Mutating a nanobody against an SCP domain protein from Leptotrombidium deliense

The starting design was a nanobody (VHH) that lay along a helix and a neighbouring strand of its target, an SCP domain-containing protein from the mite Leptotrombidium deliense. Every structure and binding outcome described here was computed, not measured.

Target sequence: MKINQTVCEHAVKRVTELSEKCLFDHSGNKGSGYGENLAAGPTECEANVKLWTDEKPLYNSSNTEWQAEAGHYTQVVWKDSLDLCCAQASHCKYKTVTLCSYYPHGNVIGKFNDNV

Starting nanobody: QVQLVETGGGLVQPGGSLKLSCAASGSNFRTILSGWYRQAPGKQRELVATMSYDGGTHSEDSVKGRFTISRDNAKNTVYLQMNSLKPEDTAVYYCNALILDERSRVYWGQGTQVTVSS

Computed backbone of the complex, before any changes:
Amino acid sequence: MKINQTVCEHAVKRVTELSEKCLFDHSGNKGSGYGENLAAGPTECEANVKLWTDEKPLYNSSNTEWQAEAGHYTQVVWKDSLDLCCAQASHCKYKTVTLCSYYPHGNVIGKFNDNV
Amino acid sequence: QVQLVETGGGLVQPGGSLKLSCAASGSNFRTILSGWYRQAPGKQRELVATMSYDGGTHSEDSVKGRFTISRDNAKNTVYLQMNSLKPEDTAVYYCNALILDERSRVYWGQGTQVTVSS
């Protein structure tokens, strides 16, 4: 994956929305075509990525349906997601929030075995 | 080090126009200017306008048709053209940007005051 300016603009818009409205969900990303991972607490990028990749043992490669408990991991490793950008902002509840946007979005039903 | 500077604010009568500018300077890191926000007294800062994925623009419904965001990549500057200004547009206007250093944190300018008063 590589950093893309348009993906970064989306990530900034999204993390800013979460920060300014005191939100922590994906509702504002719905229908955008971007994949999205959120983490709260750690300020280091490596620690946030580790929270997401630590879901790997929960992933069942025999299941081709949506697996919510491993969804952060599957987006991080999604082969067809070519571009990404992460943005970090302060948050009213969690102090620091890190948001990563991925394009094209991952976690497509029926495509997990080709992309994970 | 990195400075985001908004300019172009001021006092204007209802129905008037202003053009805001936001420029980034002083960074050794790639800087991605994102959009325009505003904060009226006693309110939360809210999105006004941003560039969209497909090269178009997105504006809040209350300013749609009146405010236009644009970008000059050669100058690393974003603009907000504000027309048909109303008293409810009175606010401090901010731009934000992503600095692609090791933390990838969002930074804000100091803001520029826009006051629409008869």
């Amino acid at each position: 994956m590589k950093i893309n300016q348009t993906v970064c603009e989306h990530a900034v818009k999204r993390v800013t929305e979460l920060s300014e409205k005191c939100l922590f969900d994906h509702s504002g990303n719905k229908g955008s075509g971007y994949g999205e991972n959120l983490a709260a607490g750690p300020t280091e990028c490596e620690a946030n990525v580790k929270l997401w990749t630590d879901e790997k043992p929960l992933y069942n490669s025999s299941n081709t349906e949506w697996q919510a408990e491993a969804g952060h991991y599957t987006q991080v490793v999604w082969k067809d997601s070519l571009d990404l950008c992460c943005a970090q902002a302060s948050h009213c509840k969690y102090k620091t929030v890190t948001l990563c946007s991925y394009y094209p979005h991952g976690n497509v039903i029926g495509k997990f075995n080709d992309n994970v | 080090q990195v400075q985001l500077v908004e300019t172009g604010g001021g006092l204007v009568q209802p129905g008037g126009s202003l053009k805001l500018s936001c420029a980034a300077s002083g960074s050794n890191f790639r800087t991605i200017l994102s959009g325009w926000y505003r904060q009226a007294p006693g309110k939360q800062r809210e999105l006004v306008a941003t560039m969209s994925y497909d090269g178009g623009t997105h504006s809040e419904d209350s300013v749609k048709g009146r405010f236009t965001i644009s970008r000059d990549n050669a100058k690393n500057t974003v603009y907000l053209q504000m027309n048909s200004l109303k008293p409810e547009d009175t606010a401090v206007y901010y731009c934000n940007a992503l600095i692609l250093d090791e933390r990838s944190r969002v930074y804000w300018g100091q803001g520029t005051q826009v006051t629409v008063s008869s």

Numbering is sequential along each chain, with no antibody scheme. On the target helix, the nanobody's I32 rested against Q5 and C8, and its S34 against V12. From CDR3, L98 covered target C8, V12 and A87, while V106 also leaned on V12. The backbones of binder S104 and V106 hydrogen-bonded to that of Q88 in the target strand. Target T16 was met by binder Y37, N96 and W108, and binder Y53 reached target T6, Y34 and Y103. The nanobody's R45, R71 and R103 formed salt bridges with target E20, E9 and E44, respectively. Each variant was built on and compared with the working design, meaning the best one so far. Mutations always refer to the nanobody.

R103Q, in CDR3, was predicted to be tolerated. The arginine's salt bridge with target E44 gave way to a glutamine that only grazed T43, E44, C45 and Q88. That charge pair apparently contributed little, as is common for salt bridges open to water. With nothing gained, the starting sequence remained the working design.

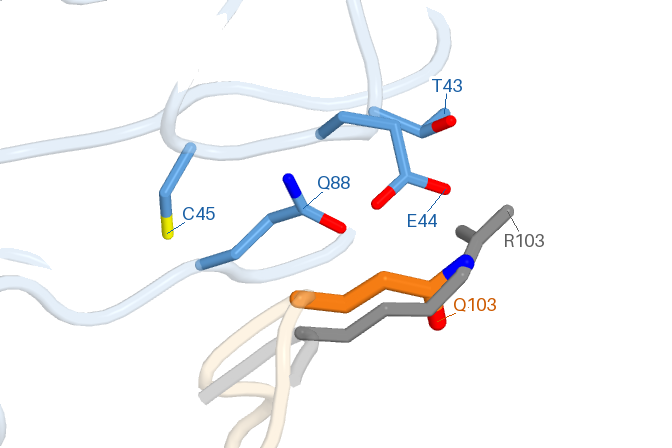
R103Q is shown with the old side chain in gray, the new one in orange, and target T43, E44, C45 and Q88 in blue. These views use one predicted model apiece and draw its polar contacts as dashes; the text goes by what most predictions agree on, which may be fewer bonds.

The CDR1 mutation S34R was predicted to be severely damaging and was dropped. Serine had fitted against target V12, whereas the arginine variant could not be placed reliably on the target. A long, charged side chain was probably hard to accommodate where a small one had faced a nonpolar part of the helix.

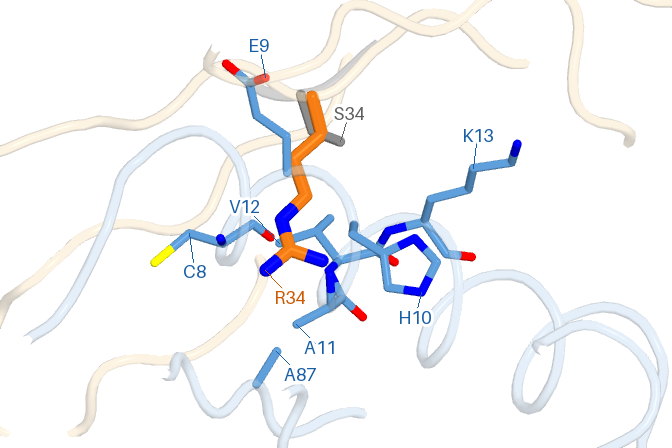
S34R is laid onto the working design's pose near target C8, E9, V12 and K13.

S104W, in CDR3, came out as tolerated in the prediction. Tryptophan kept the backbone hydrogen bond to target Q88 and spread its ring over I3, C45, C85, C86 and A87. The nanobody also shifted: its L33 gained contact with target C8 and E9 and its T50 hydrogen-bonded to Q5, while its I32 left Q5 and C8 and its S34 left V12. Gains and losses may have cancelled, and the mutation was not kept.

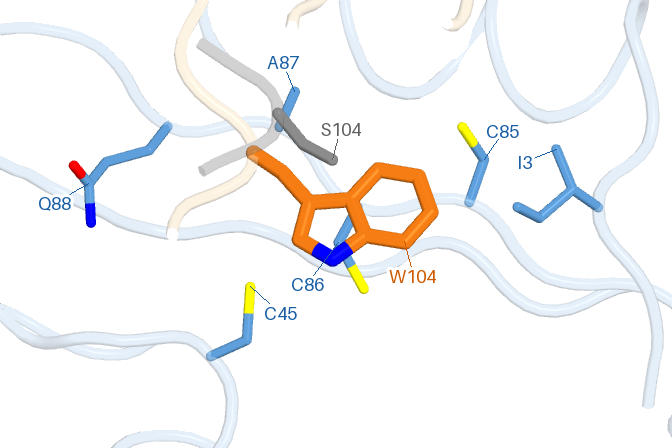
S104W is shown with target I3, C45, C85, C86, A87 and Q88.

S34K was predicted to be highly damaging. In place of serine's contact with target V12, there was no dependable binding arrangement at all. Lysine and arginine are both long and positive, so these variants could not separate size from charge as the cause. Serine stayed.

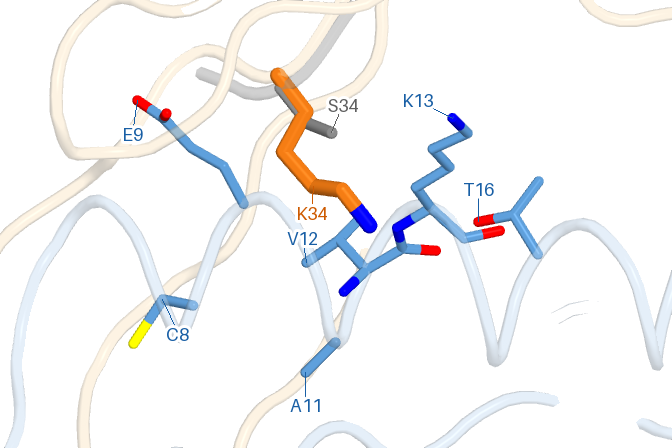
S34K is laid onto the working design's pose beside target E9, V12, K13 and T16.

For V106S in CDR3, the predicted effect was also very damaging. Valine had packed against target V12 while its backbone bonded to Q88, and the serine variant had no trustworthy pose. Serine can make the same backbone bond, which points to the side chain. Valine offers a nonpolar surface and favors an extended backbone, and either property could have mattered. It was retained.

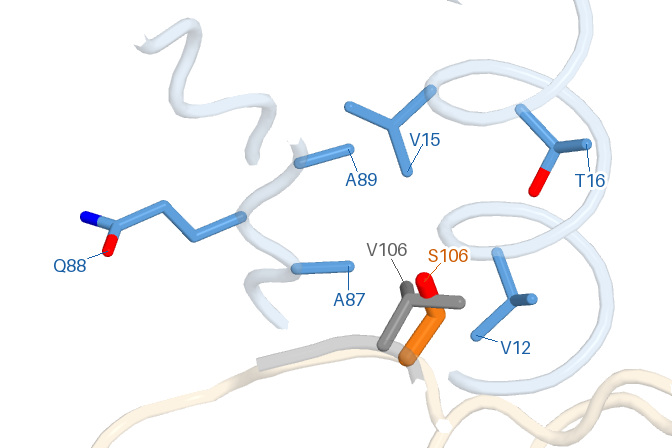
V106S is overlaid on the working design's pose with target V12, V15, T16 and Q88.

Next door, R105S was predicted to be strongly damaging and was discarded. The arginine had lain against target Q88, and with serine the complex could not be modelled with confidence. No salt bridge had been involved, so the long side chain may have supplied packing or supported the loop's shape, although that contact hardly explained so large an effect.

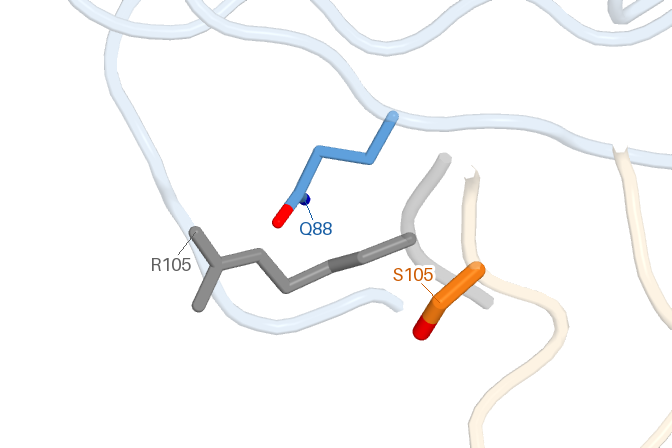
R105S is laid onto the working design's pose next to target Q88.

S104L was predicted to be severely damaging. Serine had bonded through its backbone to target Q88, but the leucine variant found no convincing placement. Since the larger tryptophan had been tolerated, neither bulk nor hydrophobicity alone could be blamed. A branched side chain might fit less well than a flat ring, but the contacts did not settle this. The working design was unchanged.

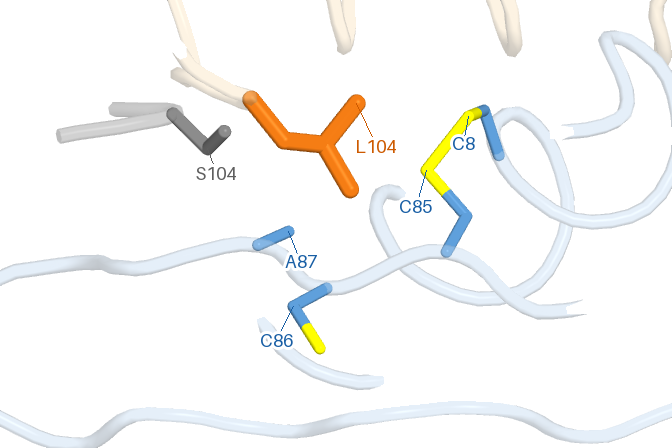
S104L is overlaid on the working design's pose with target C8, C85, C86 and A87.

G56T+H58R+E102R was predicted to be advantageous and became the working design. In CDR2, G56 had made no steady contact, and T56 lightly touched target Q5. H58 had only brushed target K13, whereas R58 packed against Q5 and T6 and formed a salt bridge with E9. In CDR3, E102 had skimmed target C45, while R102 lay against E44, formed a salt bridge with it and made a backbone hydrogen bond with C45.

The pose moved as well. Binder I32 went from target Q5 and C8 to I3, binder L33 took over Q5 and C8, and binder S34 lost target V12. Placing arginines opposite glutamates was a plausible source of the gain, but no mutation was tested alone, so the credit belonged to the set.

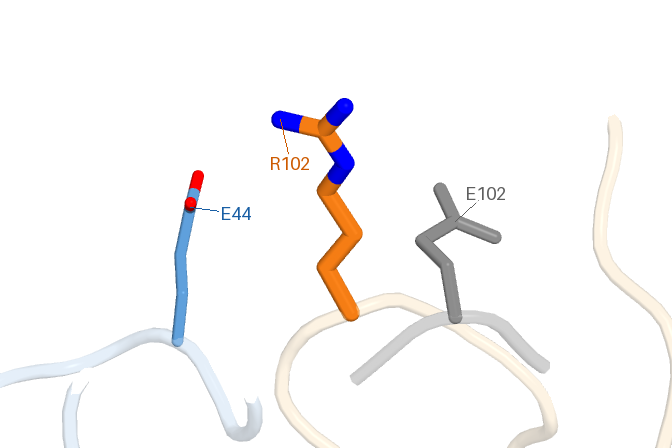
E102R is shown with target E44.

On this new background, S52I in CDR2 was predicted to be highly damaging and was not adopted. Serine had sat against target Q5, and the isoleucine variant gave no reliable pose. Crowding was conceivable, but the contacts offered no clear explanation.

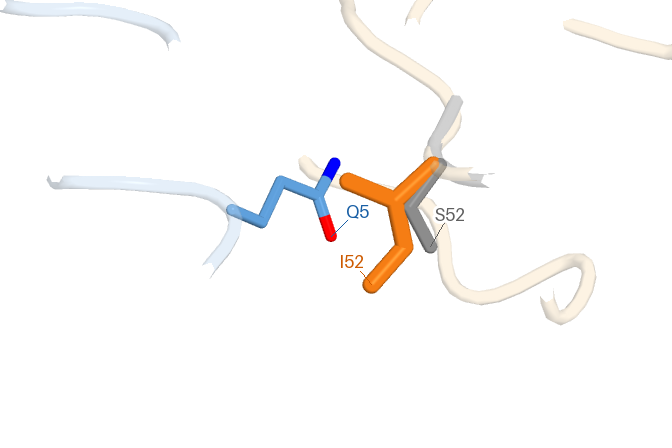
S52I is laid onto the working design's pose beside target Q5.

The combination L33F+R103Q+R105P was predicted to be damaging. L33 in CDR1 had packed against target Q5, C8 and E9, but phenylalanine scarcely reached E9. In CDR3, R103's packing on target T43 became glancing contacts with T43, E44 and Q88, and position 105 only grazed Q88 before and after. The nanobody shifted, returning its I32 from target I3 to Q5 and C8 and its S34 to V12, while its T50 lost hydrogen bonds to Q5 and E9. A weaker hold on the start of the helix may have been the cost, though no single mutation could be blamed. The set was dropped.

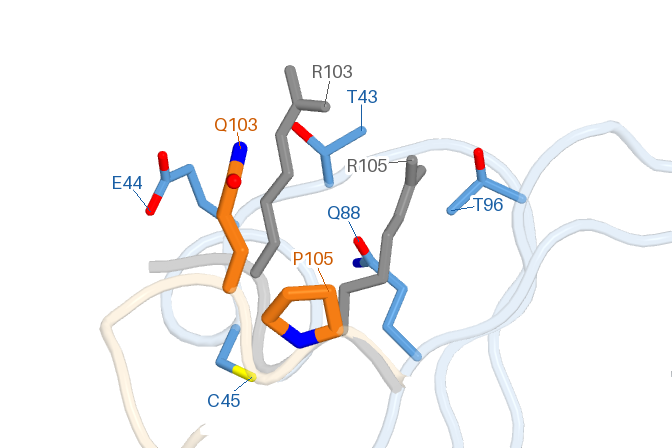
R103Q and R105P are shown with target T43, E44, C45, Q88 and T96.

T50R, in CDR2, was very damaging in the prediction, so threonine stayed. It had hydrogen-bonded to target Q5 and E9 and packed against E9, whereas the arginine variant had no well-defined placement. Although a positive charge near E9 might look attractive, arginine was probably too long for a spot where a short polar group already reached the helix.

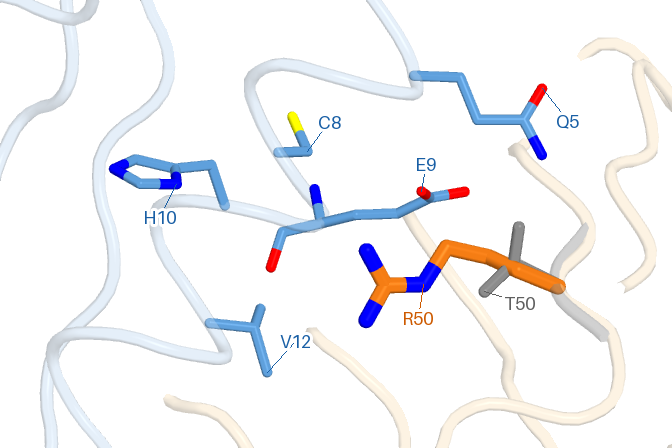
T50R is overlaid on the working design's pose with target Q5, C8, E9 and V12.

I32L in CDR1 was predicted to be tolerated. Leucine packed against target I3 just as isoleucine had, although binder Y53 lost its own contact with I3. Either aliphatic shape seemed adequate there, and the working design kept isoleucine.

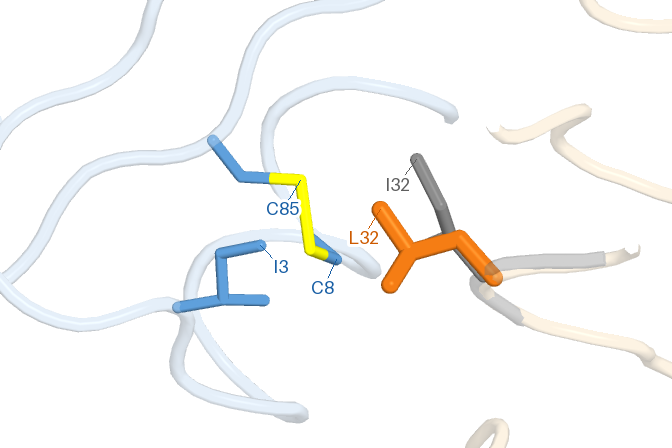
I32L is shown with target I3, C8 and C85.

At the base of CDR3, N96Y was likewise predicted to be tolerated. Asparagine had by now been only in faint contact with target V12, and tyrosine packed against it properly. Binder R103 moved its packing from target T43 to Q88, binder S104 gained C86, and binder R58 lost Q5. Covering more of V12 brought no net benefit amid these exchanges, and the mutation was left out.

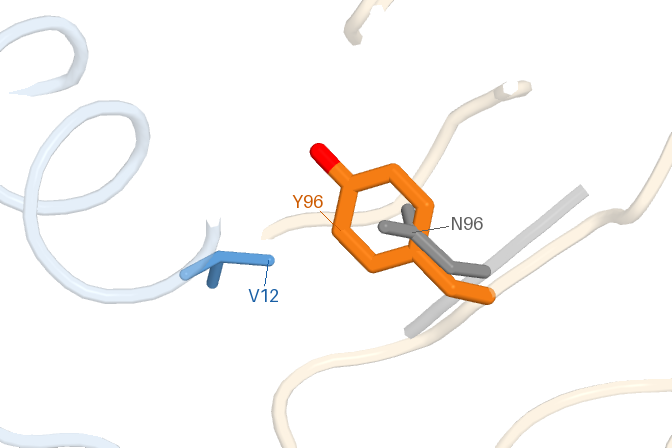
N96Y is shown with target V12.

S52T+N96I+S104W was predicted to be tolerated and was not carried forward. T52 packed against target Q5 as serine had, and I96 gave up asparagine's faint touch on V12. W104 preserved the backbone bond to target Q88 and added packing on C45, C86, A87 and T98. Meanwhile, binder L33 lost target Q5, and binder R102 no longer packed against E44. Once again, a variant with tryptophan at 104 gained contact locally and lost it elsewhere.

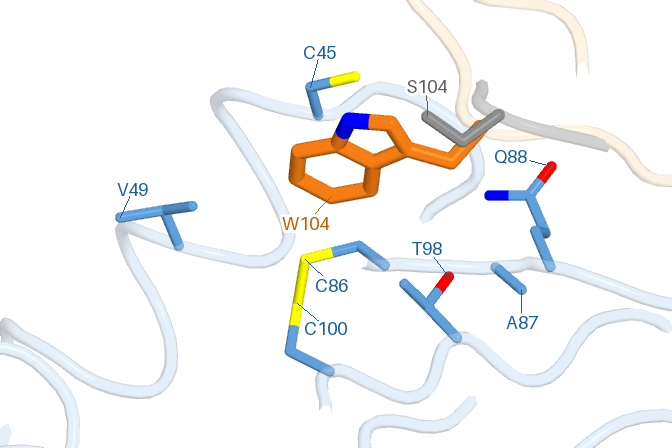
S104W is shown with target C45, C86, A87, Q88 and T98.

The CDR3 mutation L100D was predicted to be advantageous and entered the working design. Neither leucine nor aspartate made steady contact with the target, and the only change elsewhere was that binder I32 and Y53 let go of target I3. The contacts therefore did not explain the gain. Aspartate may have suited a water-facing position or favored a useful turn in the loop.

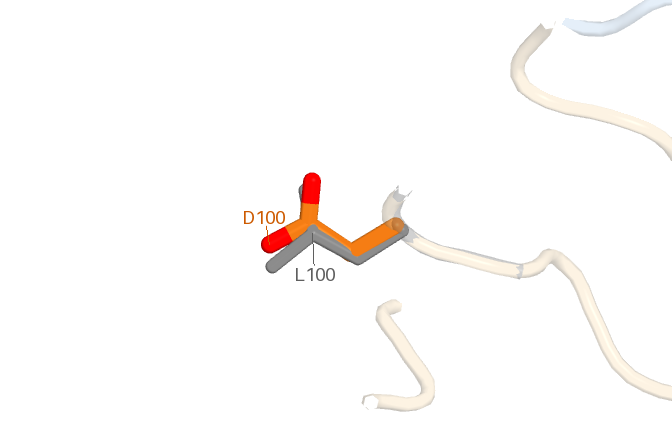
L100D is shown with no target residue near enough to be drawn.

S52I, tried again with D100 present, was predicted to be advantageous and was kept. Where serine had touched target Q5, isoleucine packed against both N4 and Q5. Binder Y53 regained target I3, while binder L33 lost Q5. The broader packing may have helped, yet the same mutation had been highly damaging on a background that differed only at position 100. Isoleucine was thus not simply too large. D100 may have changed how the loops settled, or the earlier result may have reflected uncertainty in the prediction.

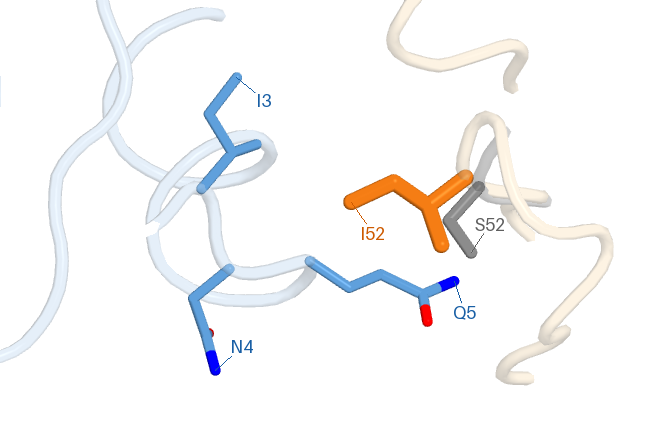
S52I is shown with target I3, N4 and Q5.

The best design overall carried S52I+G56T+H58R+L100D+E102R. It was predicted to be far better than the start, and its interface was modelled with confidence.

Final nanobody: QVQLVETGGGLVQPGGSLKLSCAASGSNFRTILSGWYRQAPGKQRELVATMIYDGTTRSEDSVKGRFTISRDNAKNTVYLQMNSLKPEDTAVYYCNALIDDRRSRVYWGQGTQVTVSS

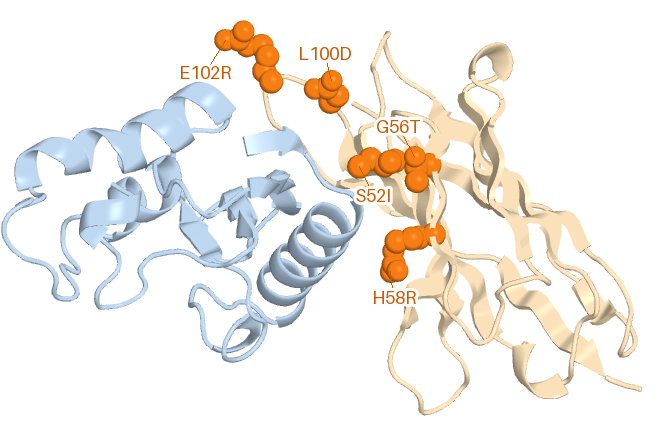
The whole final complex is shown with the target in pale blue, the nanobody in pale orange, and the side chains that differ from the start as orange spheres.

Taken together, the predictions favored a binder that held both the target's first helix and its Q88 strand. Nonpolar side chains covered the helix, with binder L33 on target C8 and E9, L47 on E9, L98 on C8, V12 and nearby A87, V106 on V12, and W108 on T16. The backbones of binder S104 and V106 paired with target Q88. At the start of the helix, the favored arrangement had a short, polar T50 bonding to target Q5 and E9, the T56 backbone bonding to Q5, Y53 on I3 and, with D100 present, I52 on N4 and Q5. Binder arginines at 45, 58 and 102 matched the acidic target residues E20, E9 and E44.

The predictions argued against long positive side chains at binder positions 34 and 50, serine at 105 or 106, leucine at 104, and the L33F+R103Q+R105P combination. Positions 32, 96 and 103 accepted the single substitutions tried, and extra aromatic packing at 96 or 104 brought no net gain. The preference at 52 reversed after a change away from the interface, so these predicted preferences are best applied to the background in which each appeared.